Substitutions in a nanobody modelled against a Neisseriaceae periplasmic protein

Target, a Neisseriaceae periplasmic protein or one domain of it: MKKALFVLLTASALFANAADKEPQIQSNSSSVTDNAFINSIAAASIGMGAKEPLAISETQANGKQTLIVSGSNGTTCRIPVANNHMTGISCK

Starting nanobody (VHH): QVKLEESGGGLVQAGGSLRLSCAASERLFDYDRMAWFRQAPGAEREFVAVIVIGDGRGYYADSVKGRFTISRDNAKVTVYLQMNNLKREDTAVYFCAVFRIDPRRPGFIDSEYWGQGTQVTVSS

The predicted pose of the binder on its target:
């Protein structure tokens, strides 16, 4: 009973339809707050191999904004951003 | 070195549909991801969609989700972008790109190649 209860709760909570719904973003410390744009950034990163949940942060150098998207699998995507558009993506 | 050729662009009225094709000159099976980006006149390039070549799963920018579908035909080494319910803001040059992930470092892109683009113009 106790083990069956833990397994049922864990399985339900962890895997239900994540792929068909909004991306799971654990944290966003970037300056980007628009949900549609954040969802696009997450979708691109997941498509390139970053695993949910994602952590989003930001770096800025020489006036250029870059979002850093870290997957739970260790994949990290760098996404240059200009005028609320993703102009590329590079993941490692 | 792979070469990519986009086709299927053109002039279409708002509400219409187009299907873009991106044909690779070489084996797509050596590549892991293929994506569409677009660039409107005077604007920055922006992400549209990406497909995982191995399983065919697509991921989309929020602005095109539900209207655009990315798919692939591995037998012909072609990726498609079906664009439905087109709007004026979809007017852009559309580029396809292909990415190879380093097999020794999962998640690392070790090479990428871009096509020359195909024009899509949506009139009101």
């Amino acid at each position: 009973m106790k083990k069956a209860l833990f397994v049922l709760l864990t399985a339900s909570a962890l895997f239900a339809n994540a792929a068909d719904k909004e991306p799971q973003i654990q944290s966003n410390s970037s300056s980007v707050t628009d949900n549609a744009f954040i969802n696009s950034i997450a979708a691109a990163s997941i498509g390139m191999g970053a695993k949910e949940p994602l952590a989003i942060s930001e770096t800025q150098a020489n006036g250029k904004q870059t979002l850093i998207v870290s997957g739970s699998n260790g994949t990290t995507c760098r996404i240059p951003v200009a005028n609320n558009h993703m102009t590329g993506i590079s993941c490692k | 070195q792979v070469k990519l050729e986009e086709s299927g662009g053109g002039l279409v009225q708002a509400g219409g549909s187009l299907r873009l094709s991106c044909a690779a000159s070489e084996r797509l099976f050596d590549y892991d991801r293929m994506a569409w980006f677009r660039q409107a006149p005077g604007a920055e390039r922006e992400f549209v969609a990406v497909i995982v070549i191995g399983d065919g799963r697509g991921y989309y920018a929020d602005s095109v989700k539900g209207r655009f579908t990315i798919s692939r035909d591995n037998a012909k080494v072609t990726v498609y972008l079906q664009m439905n319910n087109l709007k004026r803001e979809d007017t852009a040059v559309y580029f396809c790109a292909v990415f190879r992930i380093d097999p020794r470092r999962p998640g690392f892109i070790d090479s990428e190649y871009w096509g020359q683009g195909t024009q899509v113009t949506v009139s009101s």

The target site combined a helical face, from Ala36 to Met48, with a loop around His85 and strand residues including Thr75, Cys91 and Lys92. Both chains are numbered sequentially, without an antibody scheme, and all substitutions are in the binder. Every structure and binding outcome here was computed, with no measured affinity behind it.

Round 1. Arg33Met and Ile109Leu were applied to the starting nanobody, the initial working design. Arg33 in CDR1 had hydrogen-bonded to the target's Gly47 backbone and rested against Met48, while Ile109 in CDR3 touched target Met48 and paired backbones with Cys91. The calculation strongly disfavored the pair. No reliable pose emerged; losing the arginine's hydrogen bond may have contributed.

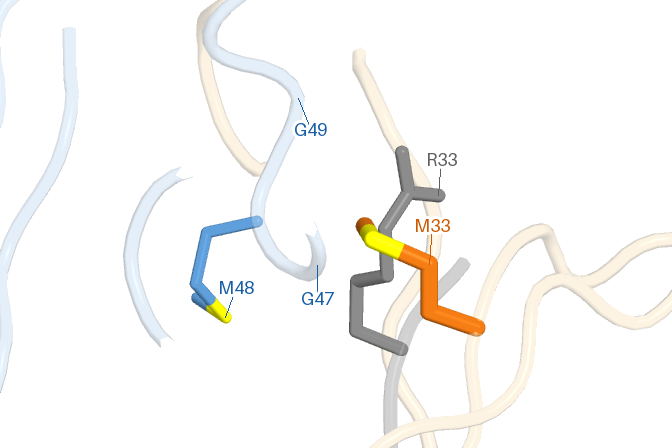
Arg33Met beside target Gly47, Met48 and Gly49, with the old side chain gray, the new one orange and target residues blue. These views use one predicted model apiece and draw its polar contacts as dashes; the text follows the consensus of the predictions, so the two can differ.

Round 2. Arg57Val altered a CDR2 residue that grazed target Asp20, and Phe99Val a CDR3 ring lying against target Met48. The variant was disfavored. Val99 still reached Met48, but the pose shifted and the binder lost contacts at Arg45, Phe108 and Ile109. The smaller side chain may have supported the interface less well.

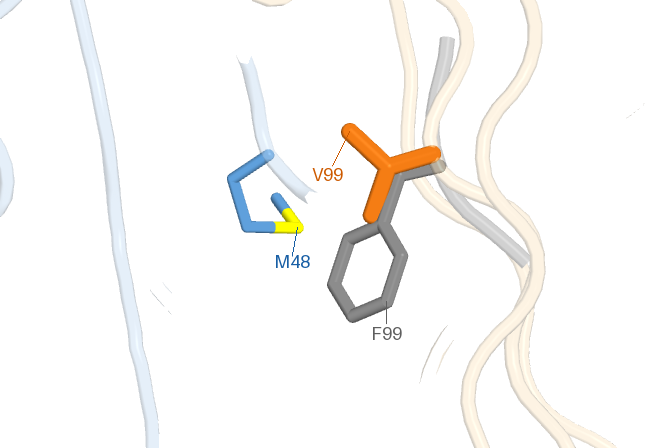
Phe99Val beside target Met48.

Round 3. Tyr31Asn changed a CDR1 residue with no stable target contact, while Val50Ile lengthened a CDR2 side chain touching target Gly47. The calculation favored this pair, which became the working design. In a shifted pose, Ile50 reached target Met48 as well, and Asn31 stayed clear. Fuller nonpolar packing was a plausible cause, although neither substitution was tested alone.

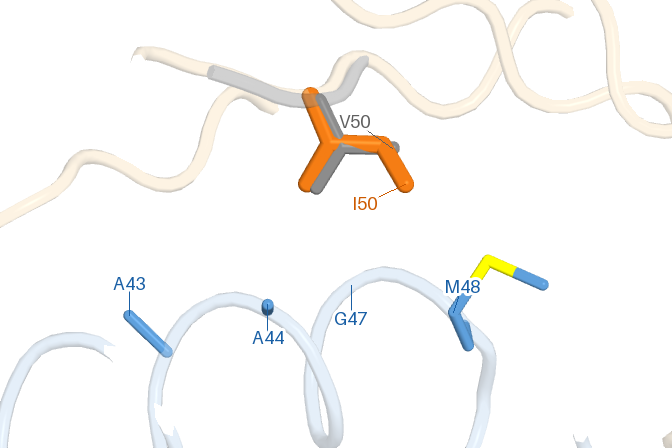
Val50Ile with target Ala43, Ala44, Gly47 and Met48.

Round 4. Phe99Tyr was combined with Asp110Glu, both in CDR3. Phe99 now lay against target Met48 and Ile89, whereas Asp110 had no lasting contact. The combination was favored and carried forward. Tyr99 kept an aromatic ring on Met48, and Glu110 remained off the target, so the contacts did not explain the gain.

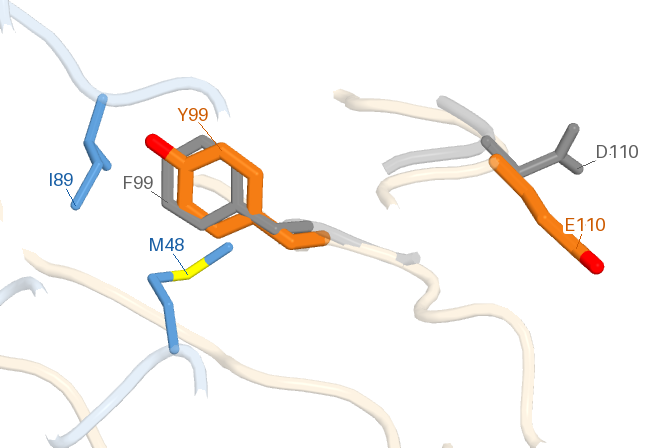
Phe99Tyr and Asp110Glu, shown with target Met48 and Ile89.

Round 5. Arg33Ser shortened the residue holding target Gly47 and Met48, and Phe108Met replaced a CDR3 ring resting on target Lys92. These were heavily disfavored. Ser33 kept the Gly47 hydrogen bond but lost Met48, while Met108 retained Lys92. New contacts at binder Val52 and Gly107 did not compensate, suggesting that arginine's long aliphatic stem mattered.

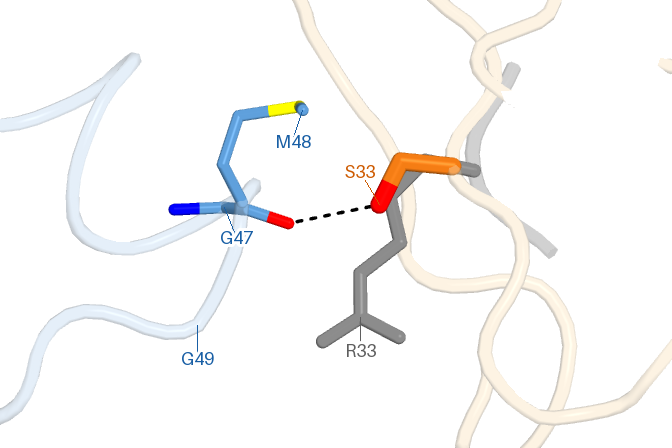
Arg33Ser near target Gly47, Met48 and Gly49.

Round 6. Pro106Thr and Phe108Ile changed CDR3, where the proline had brushed target Thr75 and Lys92 and the phenylalanine lay on Lys92. The calculation was indifferent, and the working design stood. Thr106 made no persistent contact, but Ile108 still met Lys92, which apparently did not require an aromatic partner.

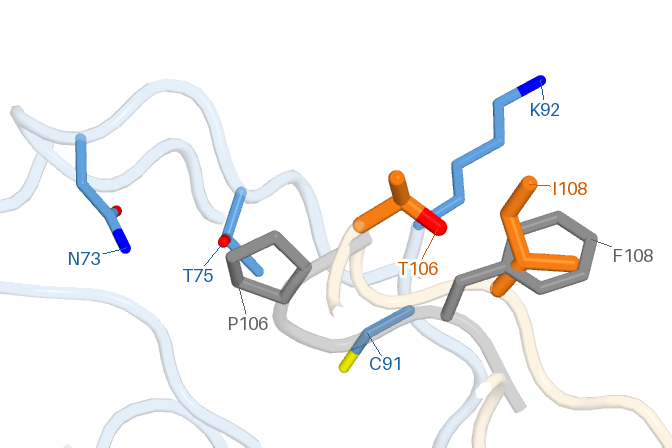
Phe108Ile and Pro106Thr with target Asn73, Thr75, Cys91 and Lys92.

Round 7. Ile50Asp and Tyr99Arg replaced two residues that touched target Met48, with Ile50 also covering Gly47. The calculation disfavored them by a wide margin. It found no dependable pose, perhaps because burying charged groups against a nonpolar patch is costly.

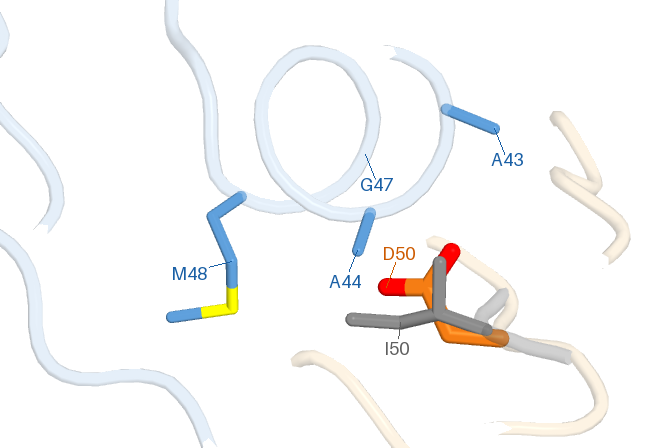
Ile50Asp, laid onto the earlier design's pose, with target Ala43, Ala44, Gly47 and Met48.

Round 8. Ile50Phe enlarged the side chain over target Gly47 and Met48, while Gly107Ser changed a CDR3 residue that skimmed target Met48, Thr75, Cys91 and Lys92. The pair was strongly disfavored. Ser107 hydrogen-bonded to Thr75 and the Met48 backbone, but Phe50 traded Gly47 for target Ala44, and binder Arg45 lost its bond to target Thr87. The ring may have been too bulky.

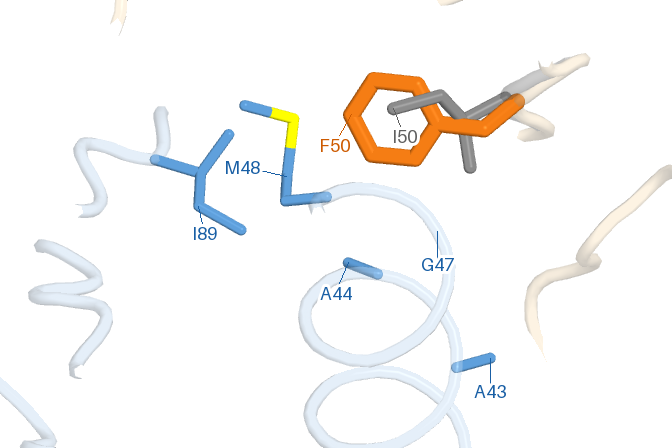
Ile50Phe among target Ala43, Ala44, Gly47, Met48 and Ile89.

Round 9. Ile50Gly alone removed the side chain covering target Gly47 and Met48. This was sharply disfavored by the calculation. Gly50 held no stable contact, and binder Glu44 and Asp62 slipped from target His85 and Asn39, respectively. Filling this space against the helix appeared to steady the wider interface.

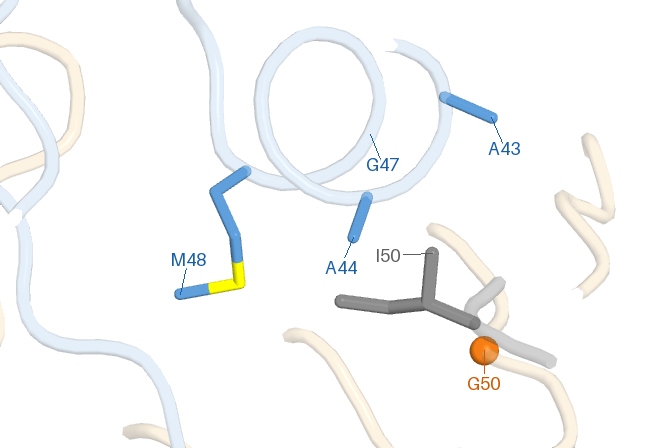
Ile50Gly with target Ala43, Ala44, Gly47 and Met48.

Round 10. Tyr59Arg replaced a CDR2 ring spanning target Ala43, Ile46 and Gly47, and Gly107Ser changed the glycine lightly touching target Met48 and Thr75. The result was neither favored nor disfavored, and was not kept. Arg59 retained Ala43 and Ile46, its long stem perhaps standing in for the ring. Ser107 touched Thr75 and hydrogen-bonded to the Met48 backbone.

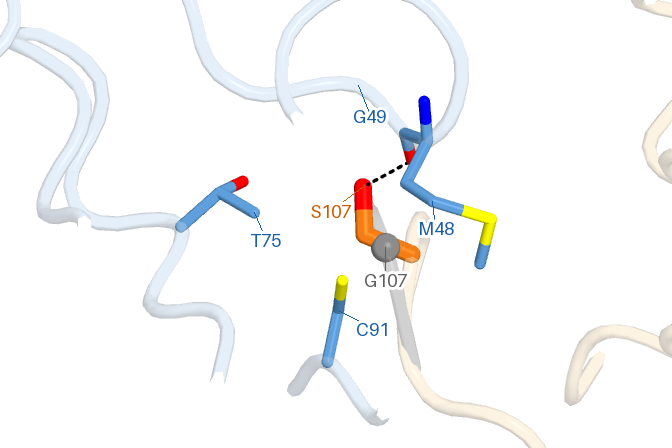
Gly107Ser beside target Met48, Gly49, Thr75 and Cys91.

Round 11. Tyr59Val was the sole substitution, at the ring lying across target Ala43, Ile46 and Gly47. The calculation strongly disfavored it. Val59 reached only Ala43, and binder Glu44, Ile50 and Asp62 also lost contacts. Valine was probably too short to span the helical face.

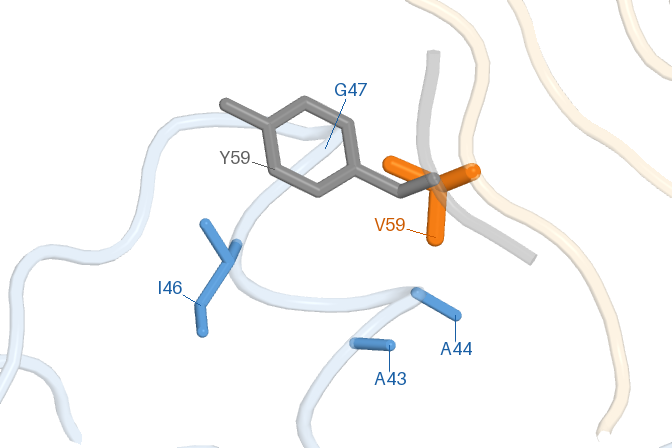
Tyr59Val against target Ala43, Ala44, Ile46 and Gly47.

Round 12. Val52His altered a CDR2 residue at the edge of target Gly47, and Tyr99Ile replaced the ring on target Met48. Together they were heavily disfavored. His52 made no lasting contact; Ile99 still touched Met48, but binder Arg45 lost its bond to target Thr87. As in round 2, this suggested a preference for an aromatic residue at 99, without isolating it.

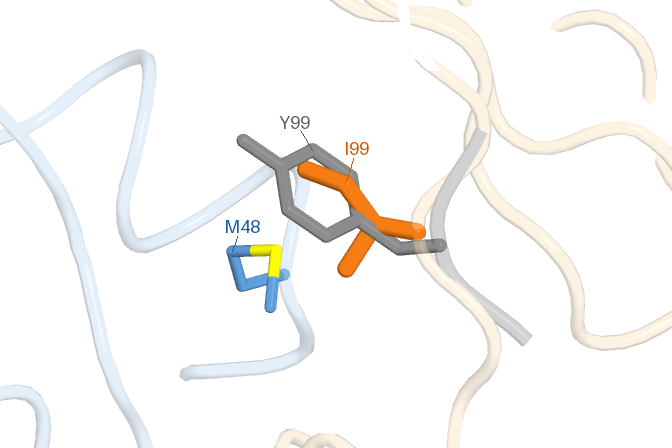
Tyr99Ile beside target Met48, with the old binder laid onto the new pose.

Round 13. Phe108Tyr added a hydroxyl to the ring resting on target Lys92. The calculation showed no real preference, so Phe108 stayed. Tyr108 made the same contact, consistent with a tolerant position.

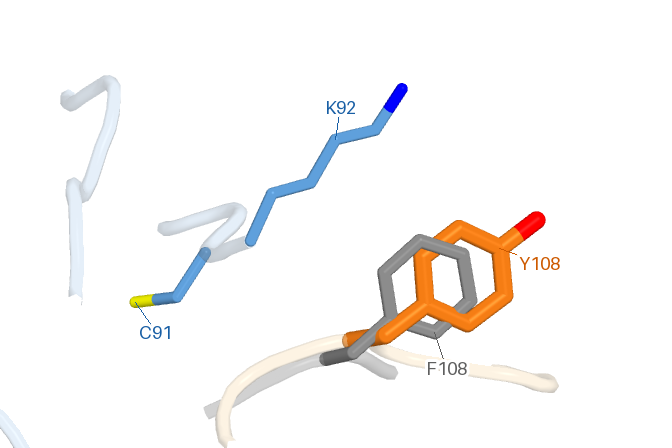
Phe108Tyr with target Cys91 and Lys92.

Round 14. Arg33Gly removed the side chain engaging target Gly47 and Met48, and Ile109Val trimmed one that now touched target Met48 and Ser90. The variant was strongly disfavored. Val109 touched Ser90 and paired backbones with target Cys91, but Gly33 had no stable contact, and binder Asp62 left target Asn39. Loss of the arginine seemed the likelier cause.

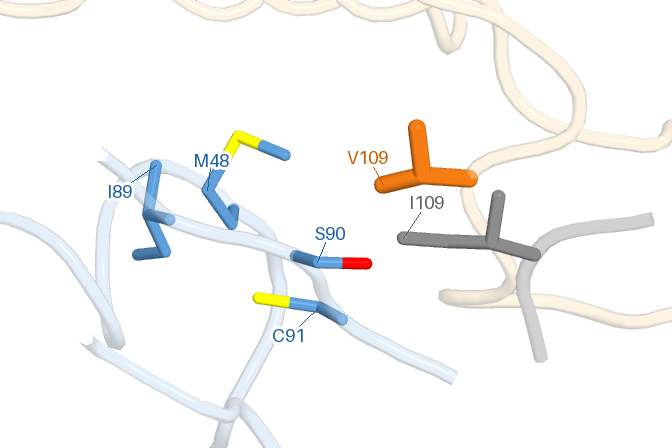
Ile109Val with target Met48, Ile89, Ser90 and Cys91.

Round 15. Ile109Val was tested alone, shortening the residue against target Met48 and Ser90. Favored by the calculation, it entered the working design. Val109 packed against target Cys91 and formed a backbone hydrogen bond with it, perhaps because the smaller side chain let the backbones settle together. This pointed to Arg33Gly as the liability in round 14.

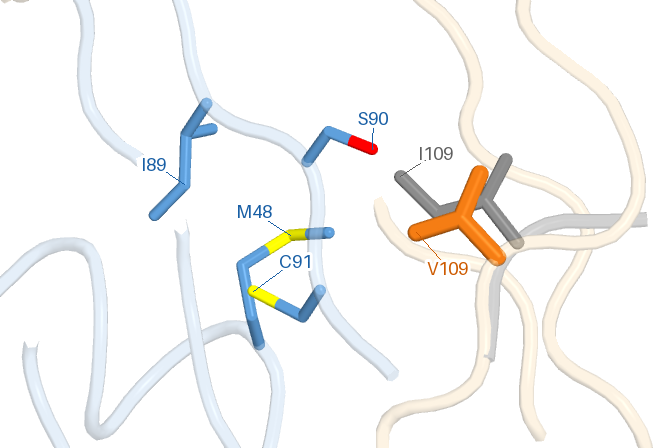
Ile109Val among target Met48, Ile89, Ser90 and Cys91.

Round 16. Gly107Ser by itself added a side chain where glycine had grazed target Met48, Thr75, Cys91 and Lys92. The outcome was essentially unchanged, and glycine was retained. Ser107 hydrogen-bonded to Thr75 while the backbone of binder Pro106 stopped doing so, apparently an even exchange. This implicated Phe50 in round 8, although the background differed.

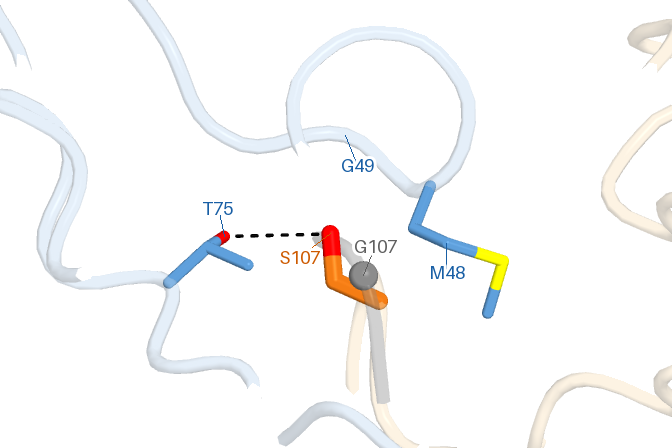
Gly107Ser near target Met48, Gly49 and Thr75.

Round 17. Tyr59His changed the ring over target Ala43, Ile46 and Gly47, and Gly107Lys replaced the glycine skimming target Thr75 and its neighbors. The calculation disfavored the pair. His59 preserved the helix contacts, and Lys107 hydrogen-bonded to the target's Asn73 backbone, but binder Pro106 lost its bond to Thr75. Either substitution could have been responsible.

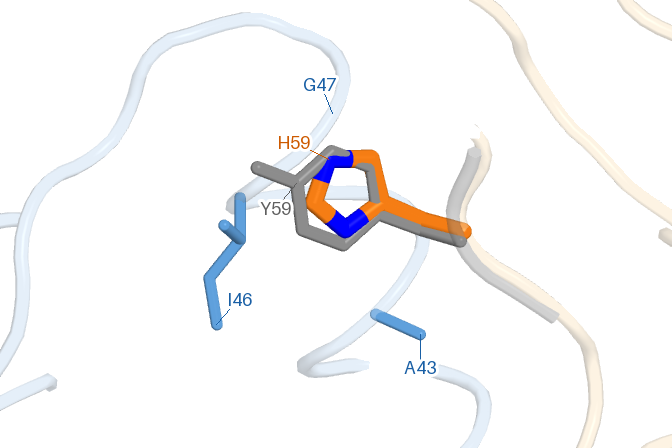
Tyr59His against target Ala43, Ile46 and Gly47.

The best design, from round 15, carried Tyr31Asn, Val50Ile, Phe99Tyr, Ile109Val and Asp110Glu. It was strongly favored over the start, with a confidently predicted interface.

Final nanobody: QVKLEESGGGLVQAGGSLRLSCAASERLFDNDRMAWFRQAPGAEREFVAIIVIGDGRGYYADSVKGRFTISRDNAKVTVYLQMNNLKREDTAVYFCAVYRIDPRRPGFVESEYWGQGTQVTVSS

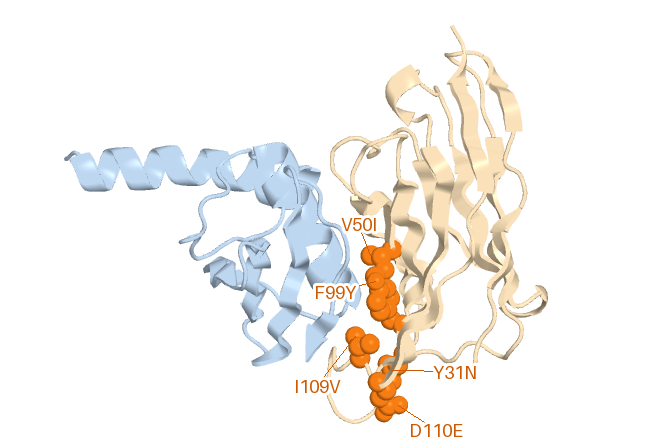
The final complex, with the target pale blue, the binder pale orange and side chains differing from the start as orange spheres.

The predictions favored close packing around target Gly47 and Met48. On the binder, this meant Arg33 for both hydrogen bonding and packing, a medium-sized aliphatic residue such as isoleucine at 50, and an aromatic ring at 99. Position 59 needed reach along the helix, which tyrosine and apparently arginine supplied. Valine was preferred at 109, pairing with the target's Cys91 backbone, whereas 107 tolerated serine and 108 accepted several side chains able to pack on target Lys92.

The framework was never varied but carried much of the modelled interface. Binder Phe37 and Glu44 through Phe47 engaged the target loop, with hydrogen bonds to His85, Met86 and Thr87, while binder Asp62 met the helix at Ala36, Asn39 and Ser40.

The predictions argued against shortening binder position 59 to valine or emptying position 50. On evidence from paired substitutions, they also disfavored replacing Arg33, a bulky ring at 50, branched aliphatic residues at 99, and charges placed together at 50 and 99.